# Side-chain determinants of a minibinder interface on a STAS/SEC14 domain protein

The target was a STAS/SEC14 domain-containing protein from a Betaproteobacteria bacterium, and the sequence used may be only one domain of it. STAS domains are small folds best known from bacterial regulators and anion transporters.

Target sequence: MRYKFTMIHDCLRAELVGRESVDETQEFIRAVAAQAQKTRCPRILVWVRRSRPIFKVEQYRISEYFKQLAANREVRVALLADSEEVRAAHEYIEVLARQQGANVRAFREEPPALEWLKAPVLQSQEKR

The site lay mainly on helical residues of the target: Val57, Glu58 and Gln59 in one stretch, and Glu84, Glu85, Arg87, Ala88, Glu91, Tyr92, Val95 and Leu96 in another. Loop residues Phe55, Lys56 and Arg108 completed it. The surface is therefore mixed, with several acidic side chains, a few basic ones, and aromatic or aliphatic groups between them.

The binder was an 87-residue helical minibinder, and its helices 2 and 4 are the ones discussed here.

Starting binder sequence: SLRAAIEAGNLTVETIDRVFDQMPRVLLELRRAGEGDRRIRARFRAKLAEMKLLIDQFARSDDPEIQAEYRELKLFHDFVRDRYFAQ

Folding the sequences together gives this model.
């Protein structure tokens, strides 16, 4: 697994490559949270490449991260994938995040994701 | 198949892992079908019913490992039911 961060259009772009395990997933999520805090950027774009789809959300303890995101409603996370399988998993994650009040959305392409991340709060309604 | 595993009494963690290995394809087919393809939806409604049978049998297990895995399967089952079949 490798990952890197760049700032693009006032968004924190996190590229993730080759993620497979629970430990790798938790390391990456902690790294994203630390970088977002360091940059004070509430607009996070995650681009997941060549990675295993996540459907076992309790094994990955992802619900705890949804609670942290829900406590800070200004934070938005957009998820991009390079495969249909990971994109389907992102759609599942989006639904579970919304049930806990976390602003996480799945996208097919980067331009719509950036548009959503930068939209004013009044135009960026909660997904149900 | 999941029904064959149920009928054989082979209700192990590996049974649940096989379901999750198949889930990307199942979910992609449902997404393509949407609400307009009755044949594909009927096939996956039957698959959902098979998952329910497995969930119900695993919920009775004393084994902590099976209990953890059944909760994963239940979360996914409820998502598919609510997203695609709740009407």
């Amino acid at each position: 697994m490798r990952y890197k961060f760049t700032m693009i259009h006032d968004c924190l772009r996190a590229e993730l490559v080759g993620r497979e395990s629970v430990d790798e997933t938790q390391e990456f999520i902690r790294a994203v949270a630390a970088q977002a805090q360091k940059t004070r950027c509430p607009r996070i774009l995650v681009w997941v490449r060549r990675s295993r789809p996540i459907f076992k959300v309790e094994q990955y303890r992802i619900s705890e991260y949804f609670k942290q995101l829900a406590a800070n409603r200004e934070v938005r996370v957009a998820l991009l994938a390079d495969s249909e399988e990971v994109r389907a998993a992102h759609e599942y994650i989006e639904v579970l995040a919304r049930q806990q009040g976390a602003n996480v959305r799945a996208f097919r392409e980067e331009p719509p994701a950036l548009e959503w991340l930068k939209a004013p709060v009044l135009q960026s309604q909660e997904k149900r | 198949s999941l029904r064959a595993a149920i009928e054989a009494g082979n209700l192990t963690v590996e049974t649940i892992d096989r379901v999750f290995d198949q889930m990307p394809r199942v979910l992609l087919e449902l997404r393509r079908a949407g609400e307009g393809d009755r044949r594909i939806r009927a096939r996956f409604r039957a698959k959902l019913a098979e998952m329910k049978l497995l969930i119900d049998q695993f919920a009775r297990s004393d084994d902590p490992e099976i209990q953890a895995e059944y909760r994963e399967l239940k979360l996914f089952h409820d998502f598919v039911r609510d997203r695609y079949f709740a009407q």

All structures and all outcomes below came from computational models that score predicted interfaces; nothing was measured. The starting design had no confidently predicted pose, so its contacts could not be assigned. Each candidate was compared with the baseline, meaning the best design up to that point.

## The face of helix 4

The first candidate combined three mutations: L27Y in helix 2, with E72L and R83S in helix 4. Without a reliable pose, the roles of the original leucine, glutamate and arginine were unknown. The combination was computed to be unfavorable, and the baseline was kept. The candidate also lacked a reliable pose, so neither a cause nor a responsible mutation could be identified.

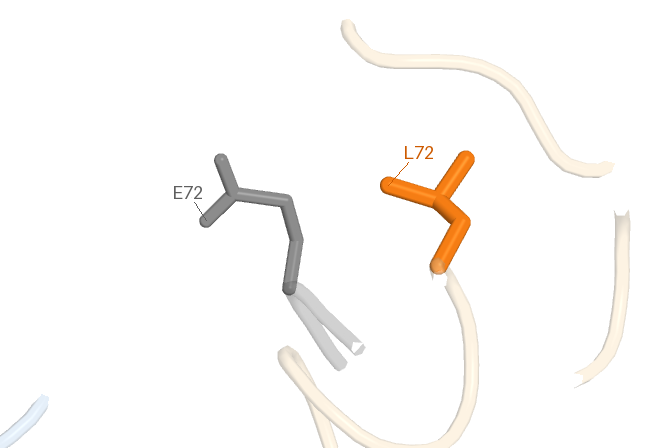
Close-up of E72L, with the old side chain in gray and the new one in orange, the old binder being laid onto the new pose; no target residue is close enough to be drawn. Here and below, any dashes link polar atoms that lie close in one sampled model; only those that persist from model to model count as bonds in the text.

The next candidate carried F79L, which replaced an aromatic side chain in helix 4 with a smaller aliphatic one. What Phe79 touched was again undefined. The predicted effect was negative, and the mutation was not carried forward. No trustworthy contacts were available for Leu79, so the result remained unexplained.

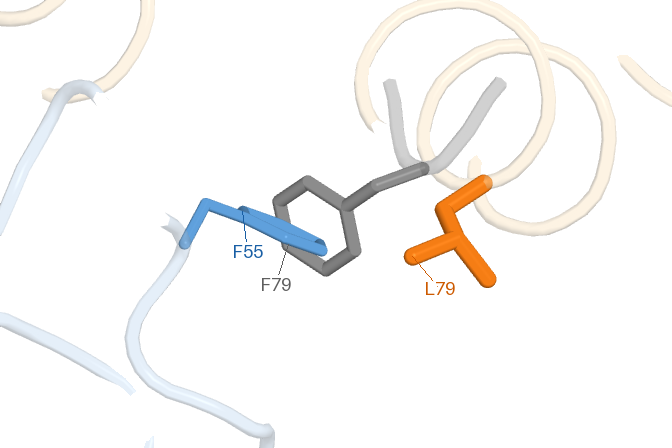
Close-up of F79L, with the old binder laid onto the new pose and target residue Phe55 drawn.

Position 79 was then changed to an acid, F79D, on the same baseline and with the same uncertainty about the original contacts. This mutation was predicted to destabilize the complex and was set aside. The pose was still not reliable. Leucine and aspartate share little except being smaller than phenylalanine and not aromatic, so a role for the large ring is possible but unproven.

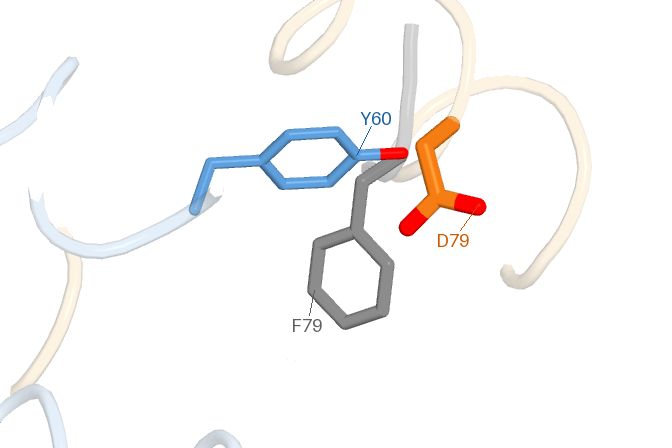
Close-up of F79D, with the old binder laid onto the new pose and target residue Tyr60 drawn.

A68I enlarged a small side chain elsewhere in helix 4. Ala68 had no assignable contacts. The mutation was computed to be strongly favorable, and the candidate became the new baseline. Ile68 itself made no steady contact with the target in the model, so direct contacts do not account for the large predicted gain.

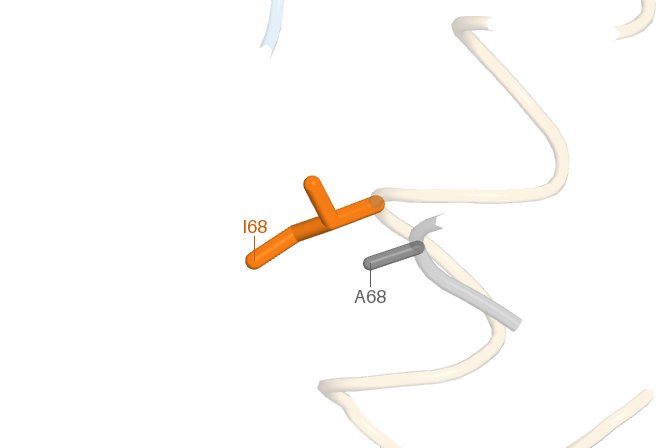
Close-up of A68I; no target residue is close enough to be drawn.

## Helix 2 opposite Glu84 and Glu85

In the new baseline, binder Leu28 packed against target Glu84 and Glu85. The next candidate carried L28P. It was predicted to destabilize the complex by a large margin, and the baseline stood. Pro28 kept only a marginal contact with Glu84. Elsewhere, Arg31 lost its packing on Ala88, Arg71 lost its salt bridge with Glu58, and Leu75 moved from Glu58 to Leu96. Proline is smaller than leucine and fits poorly within helices, which may explain the wider disturbance.

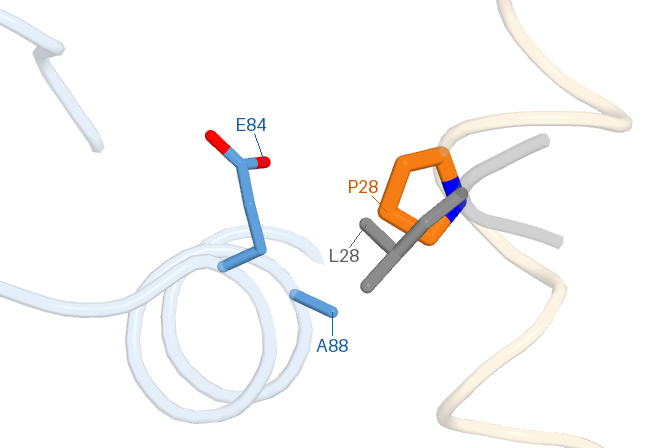
Close-up of L28P, with the old binder laid onto the new pose and target residues Glu84 and Ala88 drawn.

L28K placed a positive charge at the same position, where Leu28 still packed on Glu84 and Glu85. The predicted effect was strongly negative, and the mutation was dropped. Lys28 only grazed Glu85 and formed no salt bridge. Pro24 gained packing on Glu85, but Asp21 lost its salt bridge with Lys56, and Arg31 came close to the like-charged Arg87. The nearby acids evidently did not make lysine a good replacement here, perhaps because the nonpolar packing of leucine was lost.

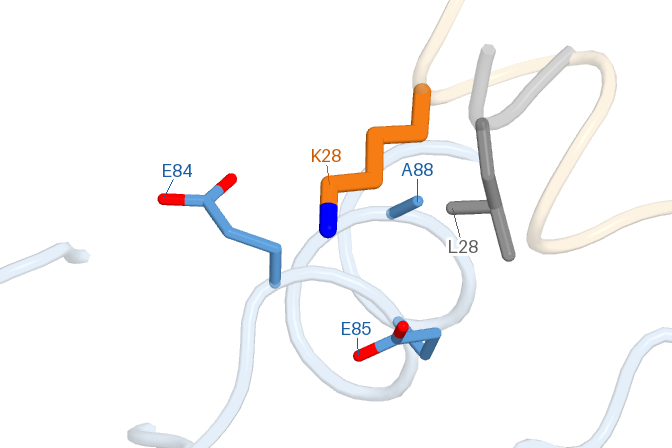
Close-up of L28K, with target residues Glu84, Glu85 and Ala88 drawn.

## Helix 4 along Lys56 to Gln59

Binder Glu72 packed on Lys56, Val57 and Glu58, and its side chain hydrogen-bonded to the backbone of Val57, Glu58 and Gln59. The mutation E72D shortened this side chain while keeping its charge. It was computed to be favorable, and Asp72 entered the baseline. All three backbone hydrogen bonds remained, as did packing on Lys56 and Glu58. Ile68 now packed on Glu58 and Gln59, and Arg71 packed on Glu58. The shorter acid may have allowed these neighbors to approach more closely.

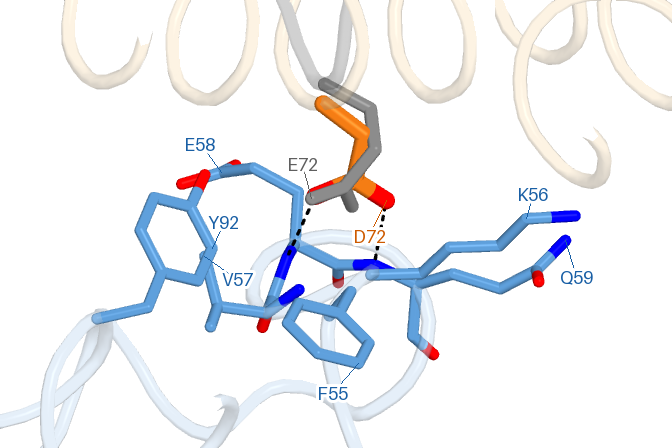
Close-up of E72D, with target residues Phe55, Lys56, Val57, Glu58, Gln59 and Tyr92 drawn.

The next candidate replaced that aspartate, with its packing and backbone hydrogen bonds, by a large aromatic residue: D72W. It was predicted to destabilize the complex strongly, so Asp72 was retained. No reliable pose was obtained for the variant. A likely reason is that tryptophan is far bulkier and lacks the negative charge of aspartate.

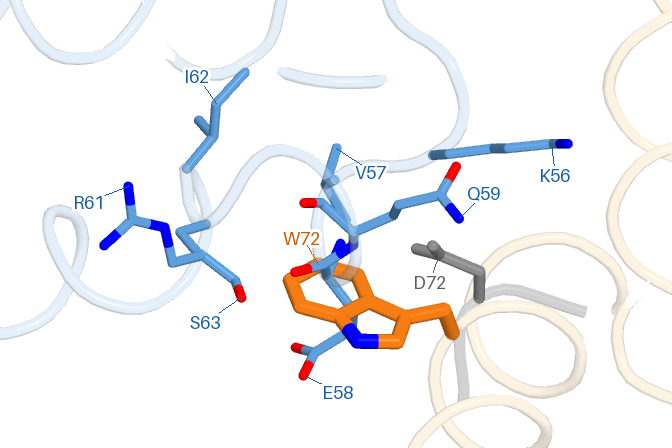
Close-up of D72W, with the variant laid onto the earlier design's pose and target residues including Lys56, Val57, Glu58 and Gln59 drawn.

## Helix 4 from Phe55 to Tyr92

Binder Phe76 packed on target Phe55 and Tyr92, and its backbone hydrogen-bonded to Tyr92. F76L was tested alone. It was computed to be unfavorable, and phenylalanine stayed. Leu76 kept the backbone hydrogen bond and the Tyr92 packing but lost Phe55. Glu69 gained a salt bridge with Lys56, while Asp21 lost its own, and Arg31 and Arg71 lost packing on Ala88 and Glu58. The smaller, non-aromatic side chain probably filled less of the space near Phe55.

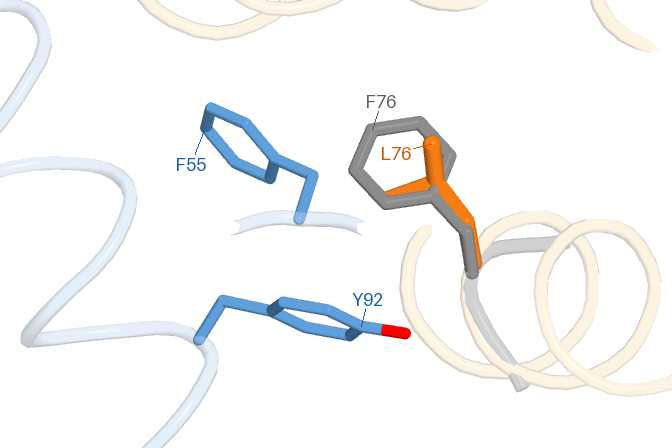
Close-up of F76L, with target residues Phe55 and Tyr92 drawn.

Position 72 was then revisited with D72V, again replacing the aspartate that held the Val57–Gln59 backbone. The predicted effect was strongly negative, and the baseline was unchanged. The pose was once more unreliable. Valine is much smaller than tryptophan but equally uncharged, which suggests that losing the acid mattered in both cases.

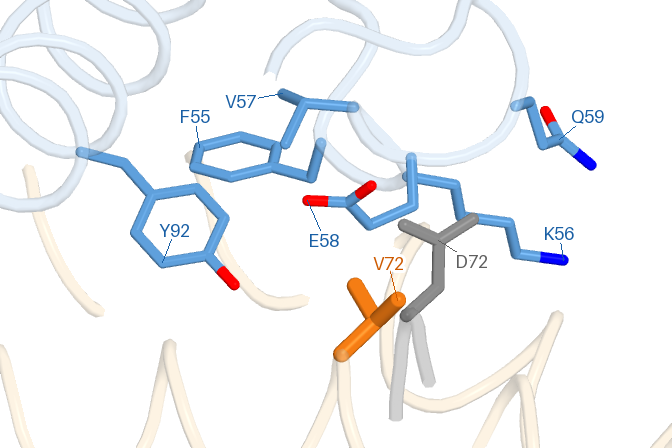
Close-up of D72V, with target residues Phe55, Lys56, Val57, Glu58, Gln59 and Tyr92 drawn.

F76E put a negative charge where Phe76 had packed between Phe55 and Tyr92. This candidate was computed to be highly unfavorable and was rejected. It had no dependable pose. A charged side chain is probably poorly suited to a position that had rested on two aromatic residues.

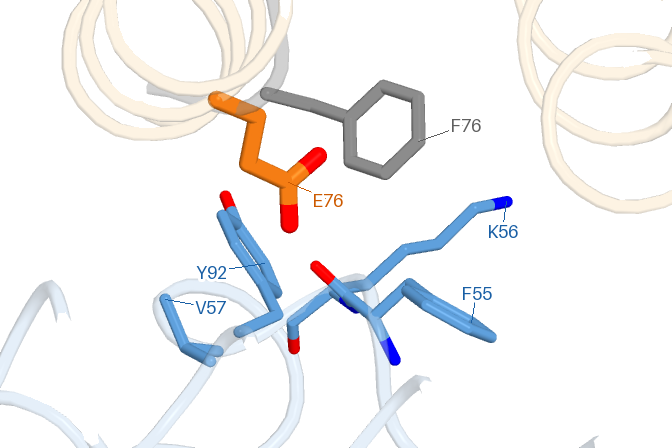
Close-up of F76E, with the variant laid onto the earlier design's pose and target residues Phe55, Lys56, Val57 and Tyr92 drawn.

## Arginines facing the acidic residues

Binder Arg71 packed on target Glu58 and formed a salt bridge with it. R71Y removed the positive charge. The mutation was predicted to destabilize the complex by a wide margin, and Arg71 was kept. Tyr71 had only slight contact with Glu58. New contacts appeared, including a Glu69–Lys56 salt bridge, but Ile68 lost its packing on Glu58. Loss of the charge pairing is the simplest explanation.

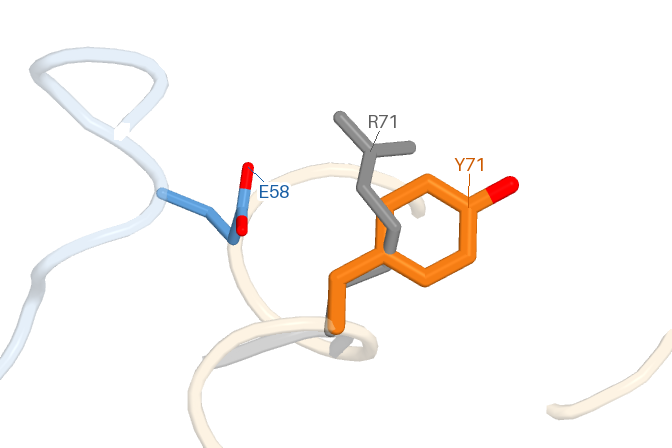
Close-up of R71Y, with target residue Glu58 drawn.

In helix 2, Arg31 formed salt bridges with Glu84 and Glu91 and packed on Ala88. R31Y was computed to be unfavorable, and the arginine remained. Tyr31 still packed on Ala88 and Glu91 and hydrogen-bonded to Glu91, but it held neither salt bridge. Polarity and an aromatic ring apparently replaced the positive charge only in part.

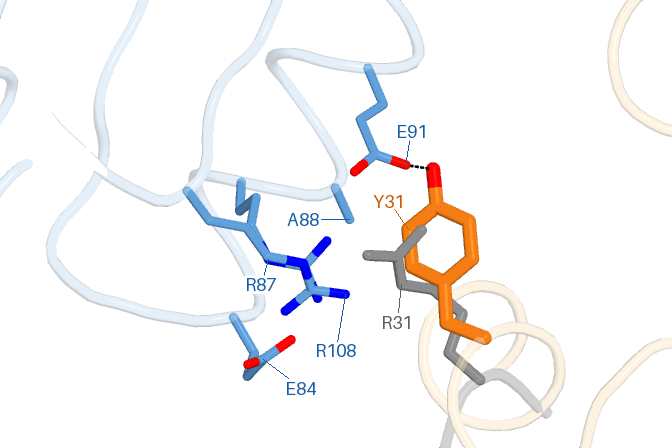
Close-up of R31Y, with target residues Glu84, Arg87, Ala88, Glu91 and Arg108 drawn.

R31V exchanged the same arginine, with its two salt bridges, for a small nonpolar residue. The predicted effect was negative and large, and the baseline stood. Val31 made no lasting contact with the target. Arg32 gained a salt bridge with Glu84, which did not offset the loss. Valine has neither the charge nor the length of arginine.

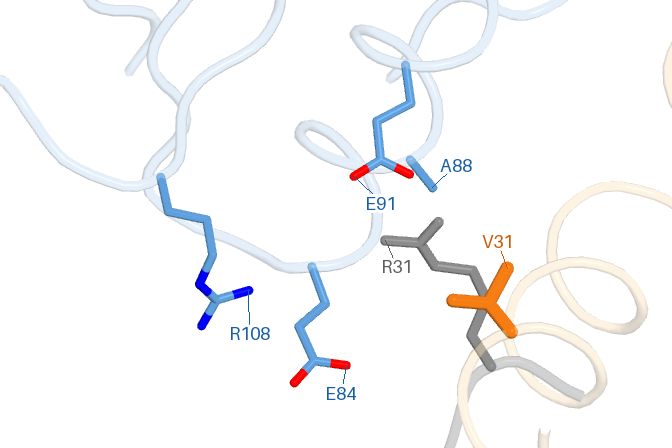
Close-up of R31V, with target residues Glu84, Ala88, Glu91 and Arg108 drawn.

## The Lys56 region and the end of helix 4

The next candidate combined D17S, F20H and F76L. In the baseline, Asp17 had a salt bridge with Lys56, Phe20 packed on Phe55 and Lys56, and Phe76 packed on Phe55 and Tyr92. Together the mutations were predicted to stabilize the complex, and all three were carried forward. Ser17 hydrogen-bonded to Lys56. His20 kept the packing of Phe20 and added a side-chain hydrogen bond to the Phe55 backbone. Leu76 retained both packing partners, and Glu69 gained a salt bridge with Lys56. F76L had been unfavorable alone on this same baseline, so the gain depended on D17S, F20H or the combination; their separate shares are unknown.

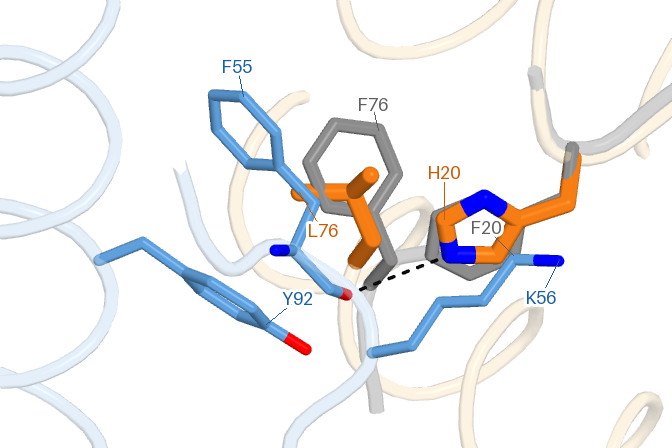
Close-up of F76L and F20H, with target residues Phe55, Lys56 and Tyr92 drawn.

Near the end of helix 4, binder Arg83 had a salt bridge with Glu91 but also lay close to the like-charged Arg128. R83V removed both interactions. The predicted effect was essentially neutral, and the baseline was retained. Val83 made no steady contact. The lost attraction and the relieved repulsion may have roughly cancelled.

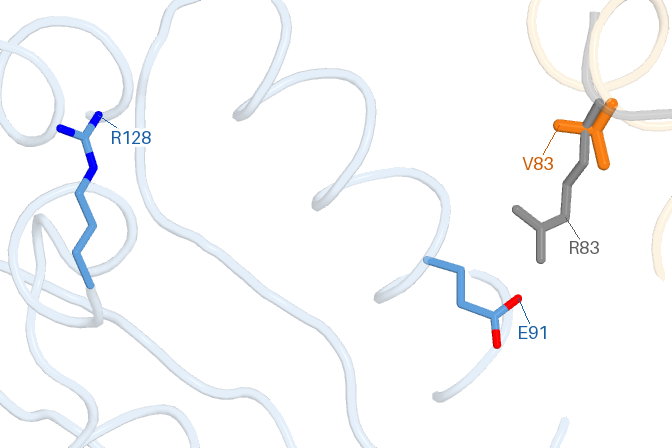
Close-up of R83V, with target residues Glu91 and Arg128 drawn.

Another triple candidate carried S17W, E69N and R71N. Ser17 had hydrogen-bonded to Lys56, Glu69 had a salt bridge with Lys56 and a hydrogen bond to Gln59, and Arg71 had a salt bridge with Glu58. The set was computed to be unfavorable and was discarded. Trp17 and Asn69 kept only weak contacts, with Lys56 and Gln59 respectively, while Asn71 packed on Glu58. Two salt bridges were lost, a plausible cause, although the three effects cannot be separated.

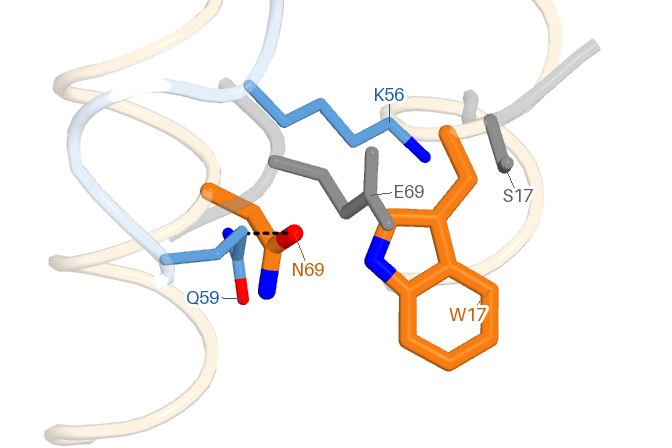
Close-up of E69N and S17W, with target residues Lys56 and Gln59 drawn.

## Helix 2 at Phe55 and Glu85

L28Y returned to position 28, where the leucine now packed on Glu85 alone. The candidate was predicted to be about equal to the baseline, which was therefore kept. Tyr28 packed on Phe55, Glu85 and Ala88, but His20 lost its hydrogen bond to the Phe55 backbone. The added aromatic contact and this loss may have balanced.

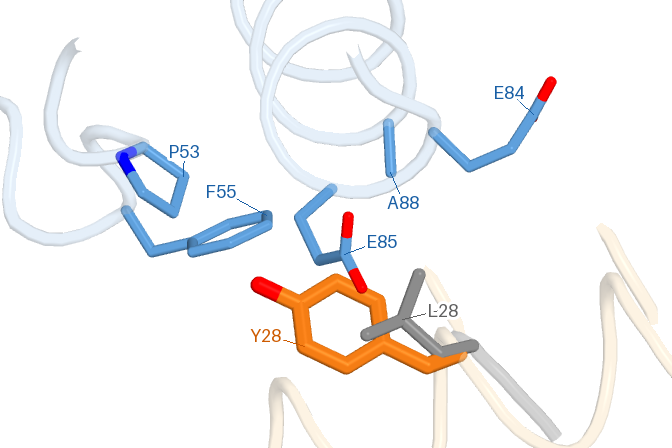
Close-up of L28Y, with target residues Pro53, Phe55, Glu84, Glu85 and Ala88 drawn.

One turn earlier in helix 2, Pro24 packed on Phe55. P24K introduced a long, positively charged side chain. It was computed to be favorable and became part of the baseline. Lys24 kept the Phe55 packing and added a salt bridge with Glu85. Ile68 regained packing on Glu58, whereas Leu27 lost Ala88 and Leu76 lost Phe55. The new charge pairing probably outweighed those losses.

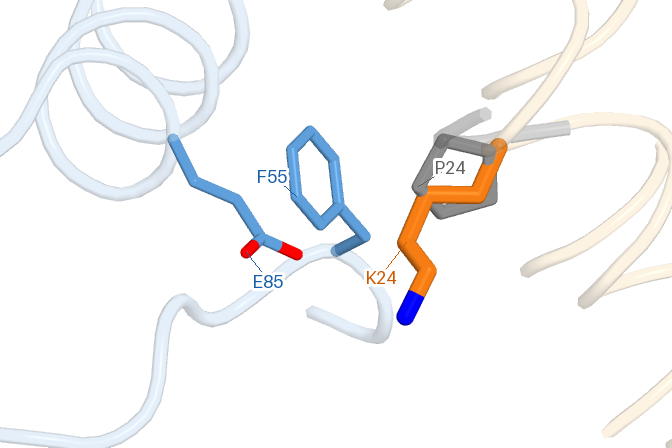
Close-up of P24K, with target residues Phe55 and Glu85 drawn.

## The final candidate

The best design overall was this last one, which carried D17S, F20H, P24K, A68I, E72D and F76L. It was predicted to be far better than the starting design, with a confidently modelled interface. Whether it binds in reality is unknown.

Final binder sequence: SLRAAIEAGNLTVETISRVHDQMKRVLLELRRAGEGDRRIRARFRAKLAEMKLLIDQFARSDDPEIQIEYRDLKLLHDFVRDRYFAQ

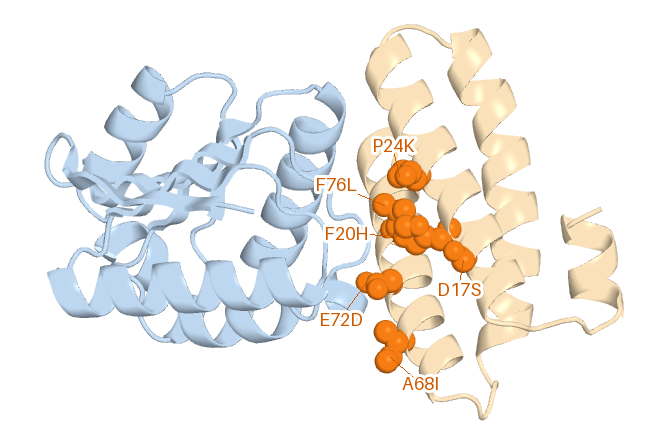
The whole final complex, with the target in pale blue, the binder in pale orange, and the side chains that differ from the start as orange spheres.

## What this site asks of a binder

The predictions favored a short acid at position 72, where aspartate reached the Val57–Gln59 backbone; both uncharged replacements scored far worse. They favored arginine at 31, facing Glu84 and Glu91, and at 71, facing Glu58. Lysine at 24 could pair with Glu85, yet lysine at 28 was strongly unfavorable, so a nearby acid alone did not guarantee a gain. Position 28 suited leucine or tyrosine, not proline.

Position 76 called for a nonpolar side chain against Tyr92. Phenylalanine was better when changed alone, leucine was accepted alongside Ser17 and His20, and glutamate was strongly disfavored. Phenylalanine at 79, which packed on Tyr92 and Val95 in the final model, was preferred to leucine or aspartate, though those tests lacked a reliable pose. Isoleucine at 68 gave a large predicted gain that its first contacts did not explain. Glu69 appeared useful opposite Lys56, but it was tested only in combination. Position 83 tolerated the loss of its arginine.

Overall, the predictions favor matching charges to specific partners, keeping nonpolar groups near Phe55 and Tyr92, and avoiding substitutions that remove the acid at 72 or the arginines at 31 and 71.